A helical minibinder against a glutaredoxin-like protein from Candida

The binder covers a patch of this Candida glutaredoxin-like protein that is made of several loops and a short stretch of helix. Aromatic and sulfur-containing side chains give the patch a largely nonpolar middle, with charged and polar groups around it. All structures and outcomes described here are model-based predictions, and none has been checked by experiment.

Target sequence: MQESSSDNMISMLTLKTITRGICNQARFKSTVSLKFFTKANCMLCTNANEILQQAISSPTVDQINLDLTKIDIMDPKNKEWFDKYCYDAPVLHIESPQDKVLKKHMHYFDKKQLVKDFQELESRNEST

Starting binder, 64 residues: GSSSEEEERRKRLKKELKELIKKVKAHPGIPPKVARALEEAYNDENMDNDYAELIIKKVQKDLA

A model of the two together, with the target as the first chain:
């Protein structure tokens, strides 16, 4: 009596809690930071942004907390990024701050590779 | 200045861009992305003069 009732309730709560915790605790380990370095009047940047939005909206990454920041390298406040990426824009950094892992994409984005990198950085927190 | 002065500045910057693109393409050790960045500015119908000057100066400094 105690095992059947207690086990079923604890098992269901444990599974739901683990699944919900992994998906919803972005601060814990599932947050993937995206920095998109872009500039105005740049066809490659426009095309790359469209591919980036498609990758972010992919159903296979719906459960990943993707935190996107767009950085306009033509803005005077971003002079360091202009000096670094003026020849390379568009540039995307895909990061896990906890694991200090950085994936970089430049010029032409590939949706499948972006999705793969989002998933890879998320899963690294799973293995610790 | 005035719109006439900015138009003269734009013409000068277009000429400088064109000459710098020639130099960059003629130099075998320079990555193609440098010329591409200059060409983006040169081919922009609404070229921002301040940006064009920044990219020209950046390339000239990198080639020095």

In the starting complex, the binder's second helix sets Lys33, Val34 and Ala37 against target Tyr87, and forms salt bridges from Lys33 to target Asp88 and from Glu40 to target Lys39. Binder Asp44, in the following loop, hydrogen-bonds to target Asn41. The third helix, through Tyr51, Leu54, Ile55, Lys58, Val59 and Asp62, runs across target Lys39, Met74, Phe82, Asp83, Cys86 and Tyr87. Each trial makes several mutations in the best binder so far, the incumbent, and is compared with it.

Trial 1. Glu40Gln, Leu54Pro and Ile55Glu together are expected to hurt badly. In the incumbent, Glu40 pairs with target Lys39, Leu54 rests on target Phe82, and Ile55 on target Cys86 and Tyr87. The variant has no reliable placement on the target, so its new contacts are unknown. Proline tends to disrupt a helix and glutamate suits a nonpolar surface poorly, and either could contribute.

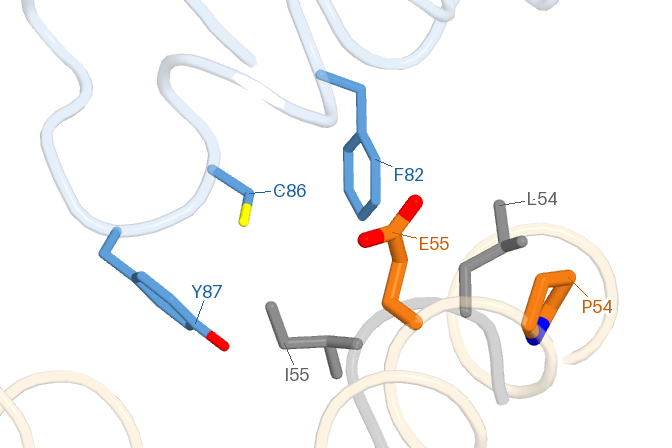
Ile55Glu and Leu54Pro overlaid on the incumbent's pose, with old side chains gray, new ones orange, and target Phe82, Cys86 and Tyr87 blue. Only one of the repeated predictions is pictured each time, with dashes for its possible hydrogen bonds; the text follows the consensus of the predictions, so the two can differ.

Trial 2. Glu40Val, Leu54Glu and Ile55Lys are predicted to diminish binding sharply, leaving no dependable pose. Valine cannot keep the salt bridge to target Lys39, and the hydrocarbon side chains facing target Phe82, Cys86 and Tyr87 become charged. Burying such charges would strip them of water, a plausible cost here.

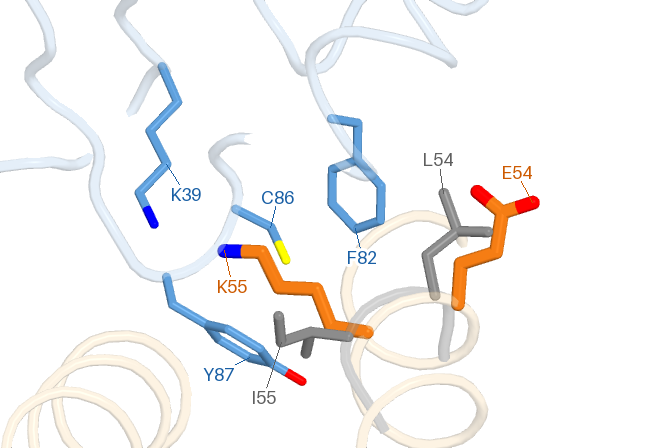
Ile55Lys and Leu54Glu on the incumbent's pose, near target Lys39, Phe82, Cys86 and Tyr87.

Trial 3. With Val34Phe, Asn46Tyr and Asp62Val, predicted binding is greatly diminished and the binder's placement becomes uncertain. Val34 lies against target Tyr87, where a phenyl ring may not fit, and valine cannot reproduce the hydrogen bond from Asp62 to that tyrosine. Asn46, in the loop, only grazes target Asn41.

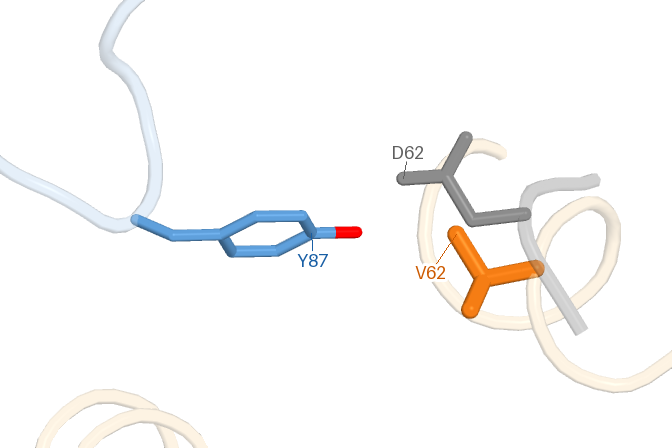
Asp62Val on the incumbent's pose, beside target Tyr87.

Trial 4. The combination of Glu40Ala, Asn46Asp and Lys58Glu is expected to hurt considerably, and no trustworthy complex emerges. Lys58 stretches across target Phe82, Asp83 and Cys86, so glutamate there could be repelled by Asp83. Alanine also removes the charge that pairs with target Lys39, and the effects cannot be separated.

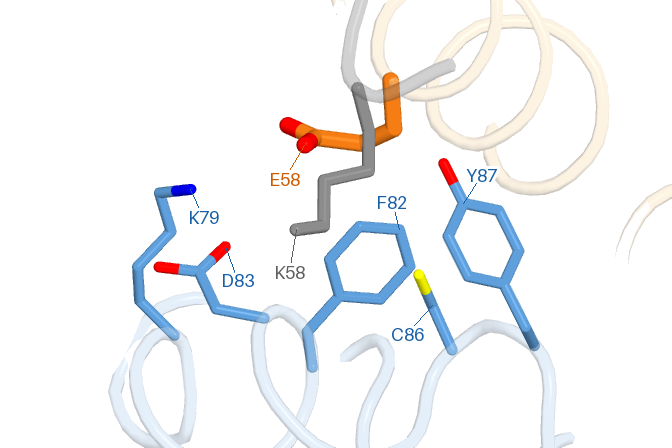
Lys58Glu with target Lys79, Phe82, Asp83, Cys86 and Tyr87.

Trial 5. Arg36Met, Val59Tyr and Asp62Trp are predicted to diminish binding severely. Arg36 makes only glancing contact with target His107, whereas Val59 and Asp62 both meet target Tyr87. The variant finds no convincing pose, perhaps because large aromatic rings crowd a tyrosine that smaller side chains already surround.

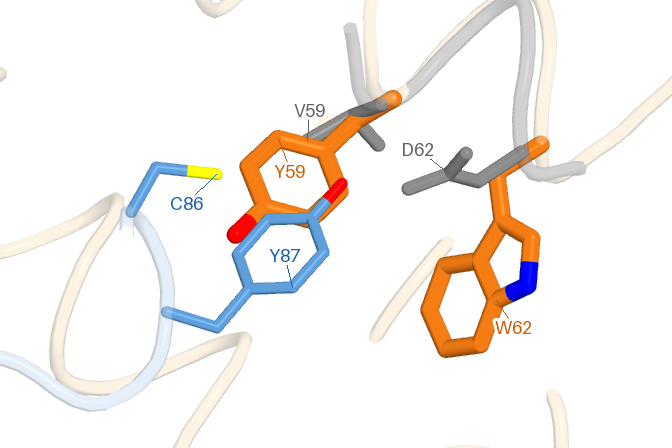
Val59Tyr and Asp62Trp on the incumbent's pose, near target Cys86 and Tyr87.

Trial 6. Introducing Lys33Ile, Glu40Trp and Val59Tyr is expected to hurt a great deal, with the binding mode left unresolved. Isoleucine cannot form the salt bridge from position 33 to target Asp88, nor tryptophan the one from position 40 to target Lys39. Tyr59 again adds bulk beside target Tyr87.

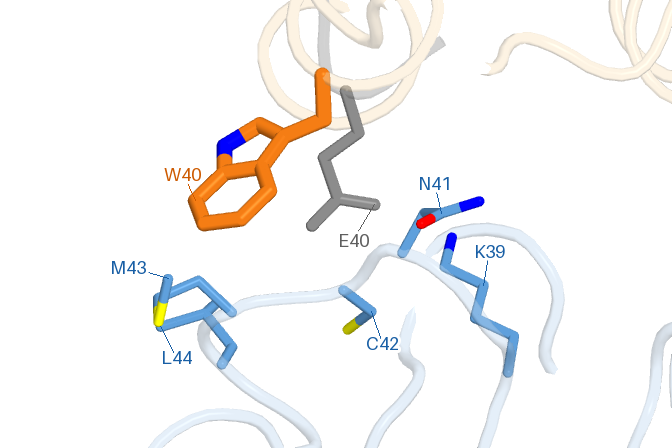
Glu40Trp on the incumbent's pose, near target Lys39, Asn41, Met43 and Leu44.

Trial 7. Asn49Leu, Tyr51Phe and Ile55Leu are predicted to boost binding greatly, and this variant becomes the incumbent. Tyr51 hydrogen-bonded to target Lys39 and lay against Met74 and Phe82. Phe51 gives up the hydroxyl and packs against all of them. Leu55 keeps isoleucine's contacts with target Cys86 and Tyr87, while position 49 has no consistent target contact before or after. Elsewhere, binder Asp48 gains a hydrogen bond to target Asn41 and Leu54 reaches target Met74, but the Glu40 salt bridge and the Asp62 hydrogen bond disappear. Better nonpolar packing may outweigh those losses, and leucine also favors a helix more than asparagine or isoleucine does. No single mutation can be given the credit.

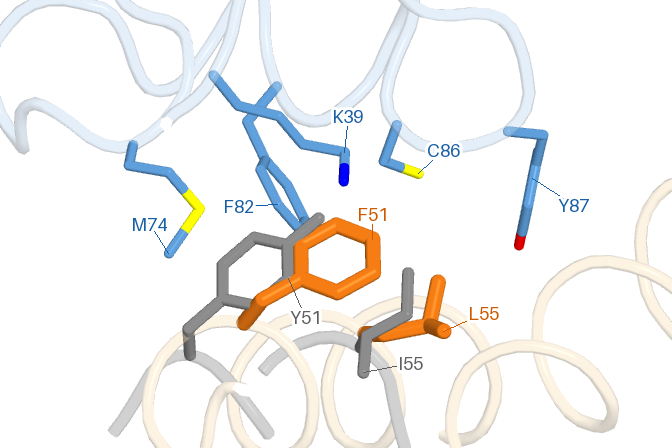
Tyr51Phe and Ile55Leu with target Lys39, Met74, Phe82, Cys86 and Tyr87.

Trial 8. Asp50Tyr, Phe51Gln and Lys58Gln are expected to hurt substantially, and the binder no longer docks reliably. Glutamine replaces the ring that covers target Lys39, Met74 and Phe82 with a polar amide, and shortens the side chain lying on target Asp83 and Cys86. Any benefit from enlarging Asp50, which just brushes target Met74, evidently does not compensate.

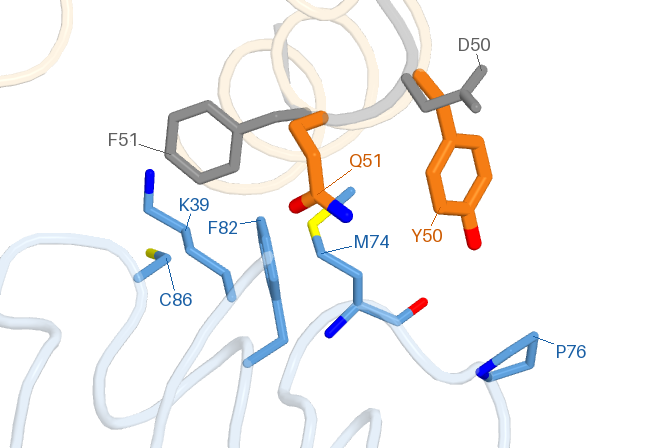
Phe51Gln and Asp50Tyr on the incumbent's pose, near target Lys39, Met74, Pro76 and Phe82.

Trial 9. For Val34Phe, Leu54Val and Lys58Met, the prediction is much diminished binding, without a settled pose. Phenylalanine again adds bulk next to target Tyr87, and valine may be too short to span target Met74 and Phe82 as Leu54 does. Methionine resembles the stem of lysine but offers no positive charge near target Asp83.

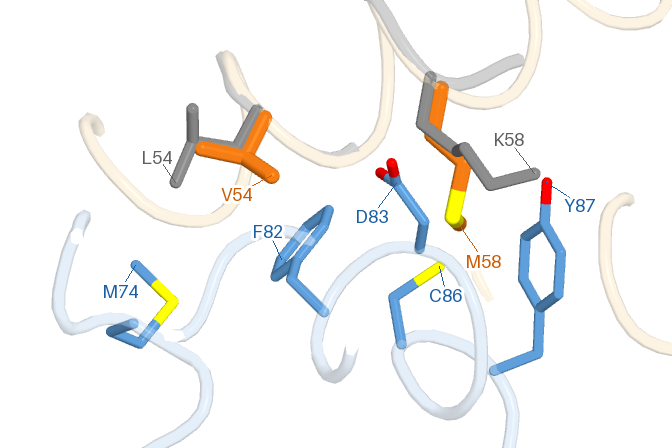
Lys58Met and Leu54Val on the incumbent's pose, near target Met74, Phe82, Asp83 and Cys86.

Trial 10. Phe51Leu, Leu54Ile and Val59Ile are expected to hurt heavily. All are swaps between hydrophobic residues, yet no credible pose remains. Positions 51 and 54 share target Met74 and Phe82, and position 59 meets target Tyr87. The result suggests that these surfaces respond to shape, such as a flat ring or the position of a branch, as well as to hydrophobicity.

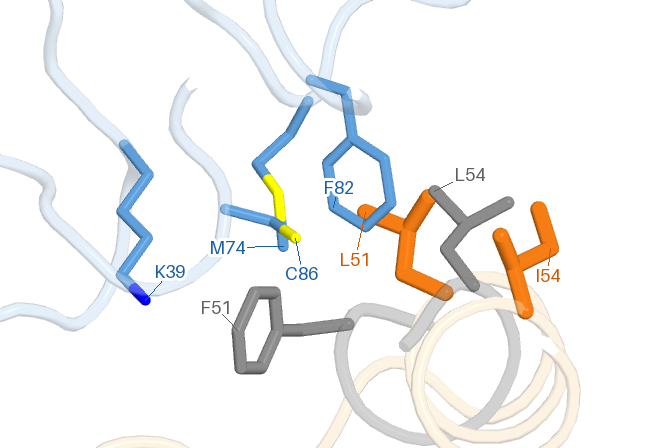
Phe51Leu and Leu54Ile with target Lys39, Met74, Phe82 and Cys86.

Trial 11. Together, Ala37Ile, Leu55Ile and Val59Phe are predicted to diminish binding steeply. Each position touches target Tyr87 in the incumbent, and the variant cannot be placed with certainty. Isoleucine at 55 was compatible with the starting pose, so the added volume at 37 and 59 is the likelier reason that the pose is lost.

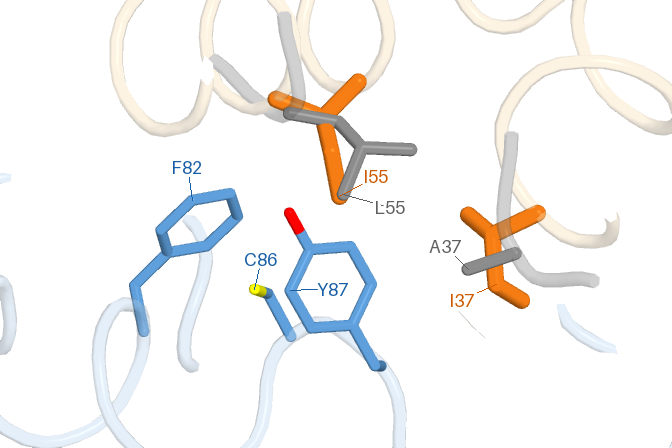
Leu55Ile and Ala37Ile with target Phe82, Cys86 and Tyr87.

Trial 12. Glu40Ile, Leu55Ile and Val59Ala are expected to hurt markedly. Here the variant keeps a defined pose. Position 40 makes no lasting target contact with either side chain, Ile55 still meets target Cys86 and Tyr87, and Ala59 only skims the tyrosine on which valine rested. Binder Phe51 gains contact with target Cys86, and Lys58 with Tyr87. These small shifts do not explain so large a loss, though the isoleucines may make their helices less stable.

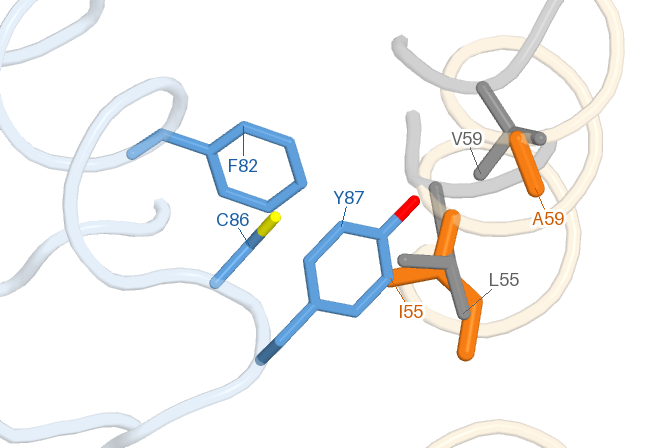
Leu55Ile and Val59Ala with target Phe82, Cys86 and Tyr87.

Trial 13. Under Lys33Ile, Asp48Ser and Lys58Tyr, binding is predicted to diminish greatly, and the docking is uncertain. Isoleucine removes the charge paired with target Asp88, and serine may fall short of target Asn41, to which Asp48 hydrogen-bonds. Tyrosine puts a rigid ring where a flexible lysine lies over target Asp83 and Cys86.

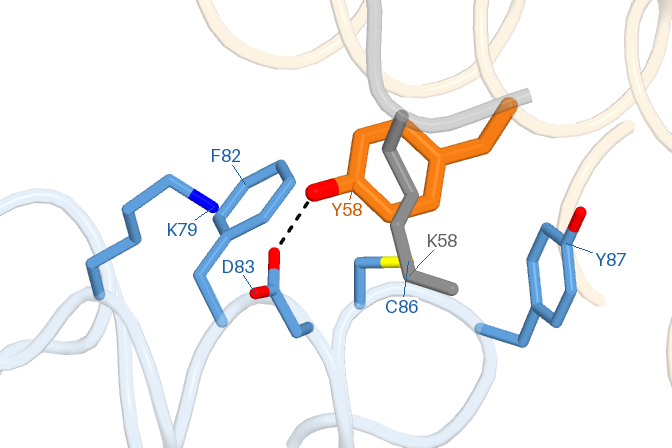
Lys58Tyr with target Lys79, Phe82, Asp83, Cys86 and Tyr87.

Trial 14. Lys33Met, Asp48Asn and Asp62Val are expected to hurt severely, with no well-defined complex. Asparagine could in principle still hydrogen-bond to target Asn41, and Asp62 has only marginal contact with target Tyr87 in this incumbent. The clearest chemical loss is at position 33, where methionine cannot form a salt bridge with target Asp88, although its share is not isolated.

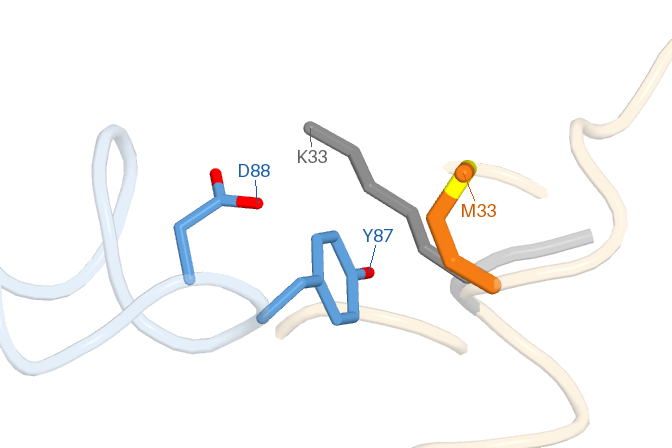
Lys33Met on the incumbent's pose, beside target Tyr87 and Asp88.

Trial 15. The set Phe51Met, Leu55Asp and Lys58Ile is predicted to diminish binding by a wide margin. Aspartate brings a charge to the site where leucine covers target Cys86 and Tyr87, a likely mismatch. The ring over target Met74 and Phe82 and the positive charge near target Asp83 are also removed, and no reliable pose survives.

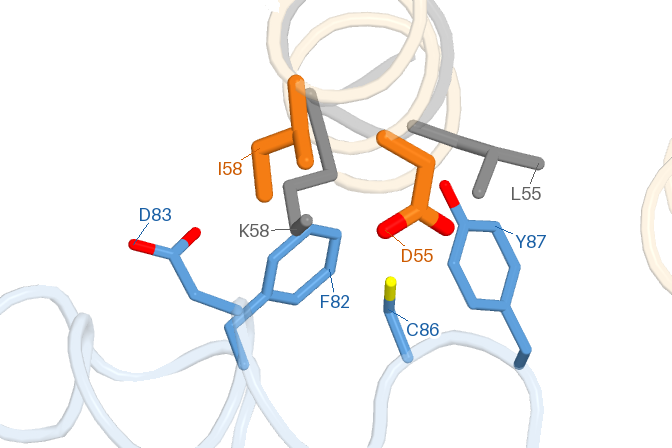
Lys58Ile and Leu55Asp on the incumbent's pose, near target Phe82, Asp83, Cys86 and Tyr87.

Trial 16. Val34Ala, Phe51Leu and Val59Ile are expected to hurt badly, leaving the binder's position in doubt. Around target Tyr87, one side chain shrinks while another grows, and leucine probably covers less of target Lys39, Met74 and Phe82 than the phenyl ring does. Leu51 and Ile59 also occur together in trial 10, which casts suspicion on the pair without distinguishing between them.

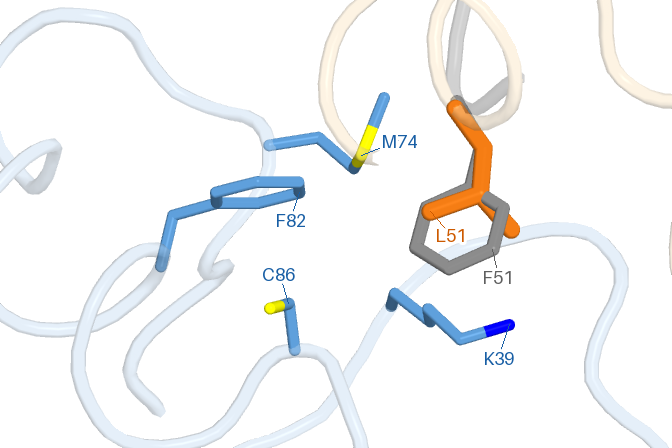
Phe51Leu on the incumbent's pose, near target Lys39, Met74, Phe82 and Cys86.

Trial 17. With Val34Leu, Ala37Arg and Lys58Ala, binding is predicted to diminish drastically, and no clear pose is found. Val34 and Ala37 sit against target Tyr87, where larger replacements may not have room. Alanine at 58 removes most of the chain that lies along target Asp83 and Cys86.

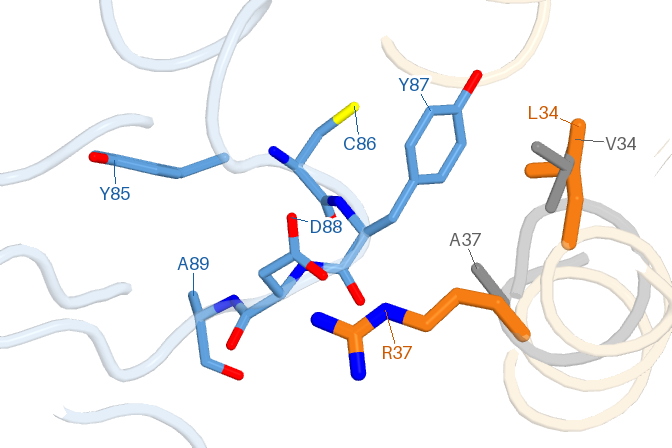
Ala37Arg and Val34Leu on the incumbent's pose, near target Cys86, Tyr87 and Asp88.

Trial 18. Lys33Arg, Glu45Pro and Val59Ala are expected to help, and the variant replaces the incumbent. Arg33 keeps the salt bridge and packing with target Asp88 but gives up lysine's contact with Tyr87. Ala59 packs against that tyrosine and adds a hydrogen bond to it involving the backbone. Binder Lys58 now touches target Tyr87, Asp62 regains its hydrogen bond there, and Arg36 settles against target His107. Position 45 makes no steady contact either way, though proline may stiffen the loop. The smaller residue at 59 may let the helix approach more closely, but it also appears in the poor variant of trial 12, so any benefit seems to depend on its companions.

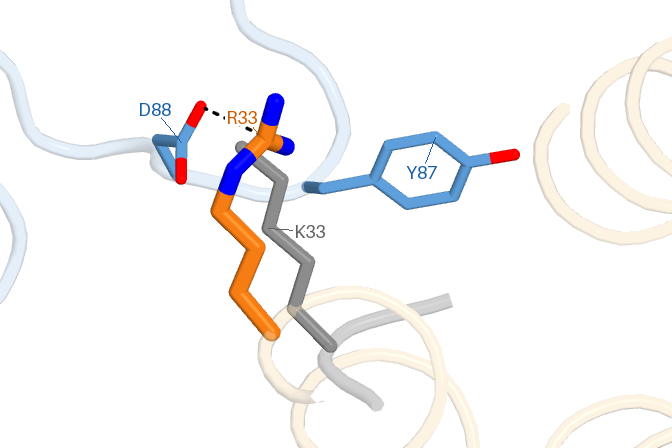
Lys33Arg beside target Tyr87 and Asp88.

The best design overall is that of trial 18. It carries Asn49Leu, Tyr51Phe and Ile55Leu from trial 7, along with Lys33Arg, Glu45Pro and Val59Ala. Its interface is modelled with confidence, and it is predicted to bind far better than the starting design.

Final binder: GSSSEEEERRKRLKKELKELIKKVKAHPGIPPRVARALEEAYNDPNMDLDFAELLIKKAQKDLA

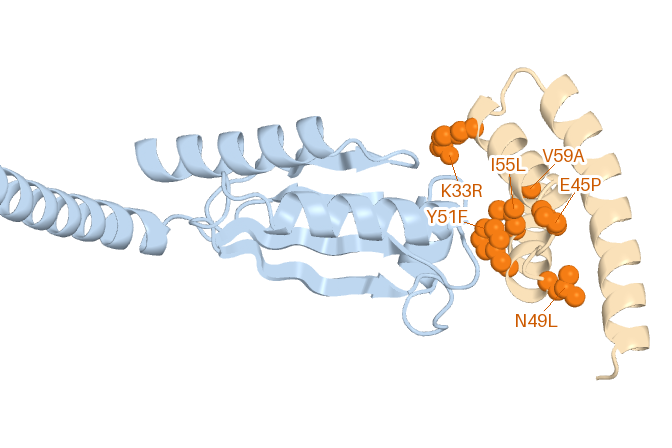
The final complex, with the target pale blue, the binder pale orange, and side chains that differ from the start as orange spheres.

The predictions favor a binder that encloses target Tyr87 without crowding it, using compact Val34, Ala37 and Ala59, with Leu55 extending onto target Cys86 and Asp62 supplying a hydrogen bond. Over target Met74 and Phe82 they favor an aromatic ring at binder position 51, phenylalanine in the best design, and leucine at 54.

At the rim, they favor a long, positively charged side chain at binder position 33 for target Asp88, and lysine at 58 across target Asp83, Cys86 and Tyr87. In the final model, binder Asp48 hydrogen-bonds to target Asn41 and Glu40 to target His107, while Arg36 pairs with target Asp88, rests on His107 and hydrogen-bonds to the backbone of Tyr87. The starting salt bridge to target Lys39 appears dispensable.

The predictions argue against charge at binder positions 54 and 55, proline in that helix, extra bulk at 34, 37 or 59, loss of the ring at 51, and loss of positive charge at 33 or 58. Because every trial changes several residues at once, these preferences are inferred from combinations, and no mutation is judged alone.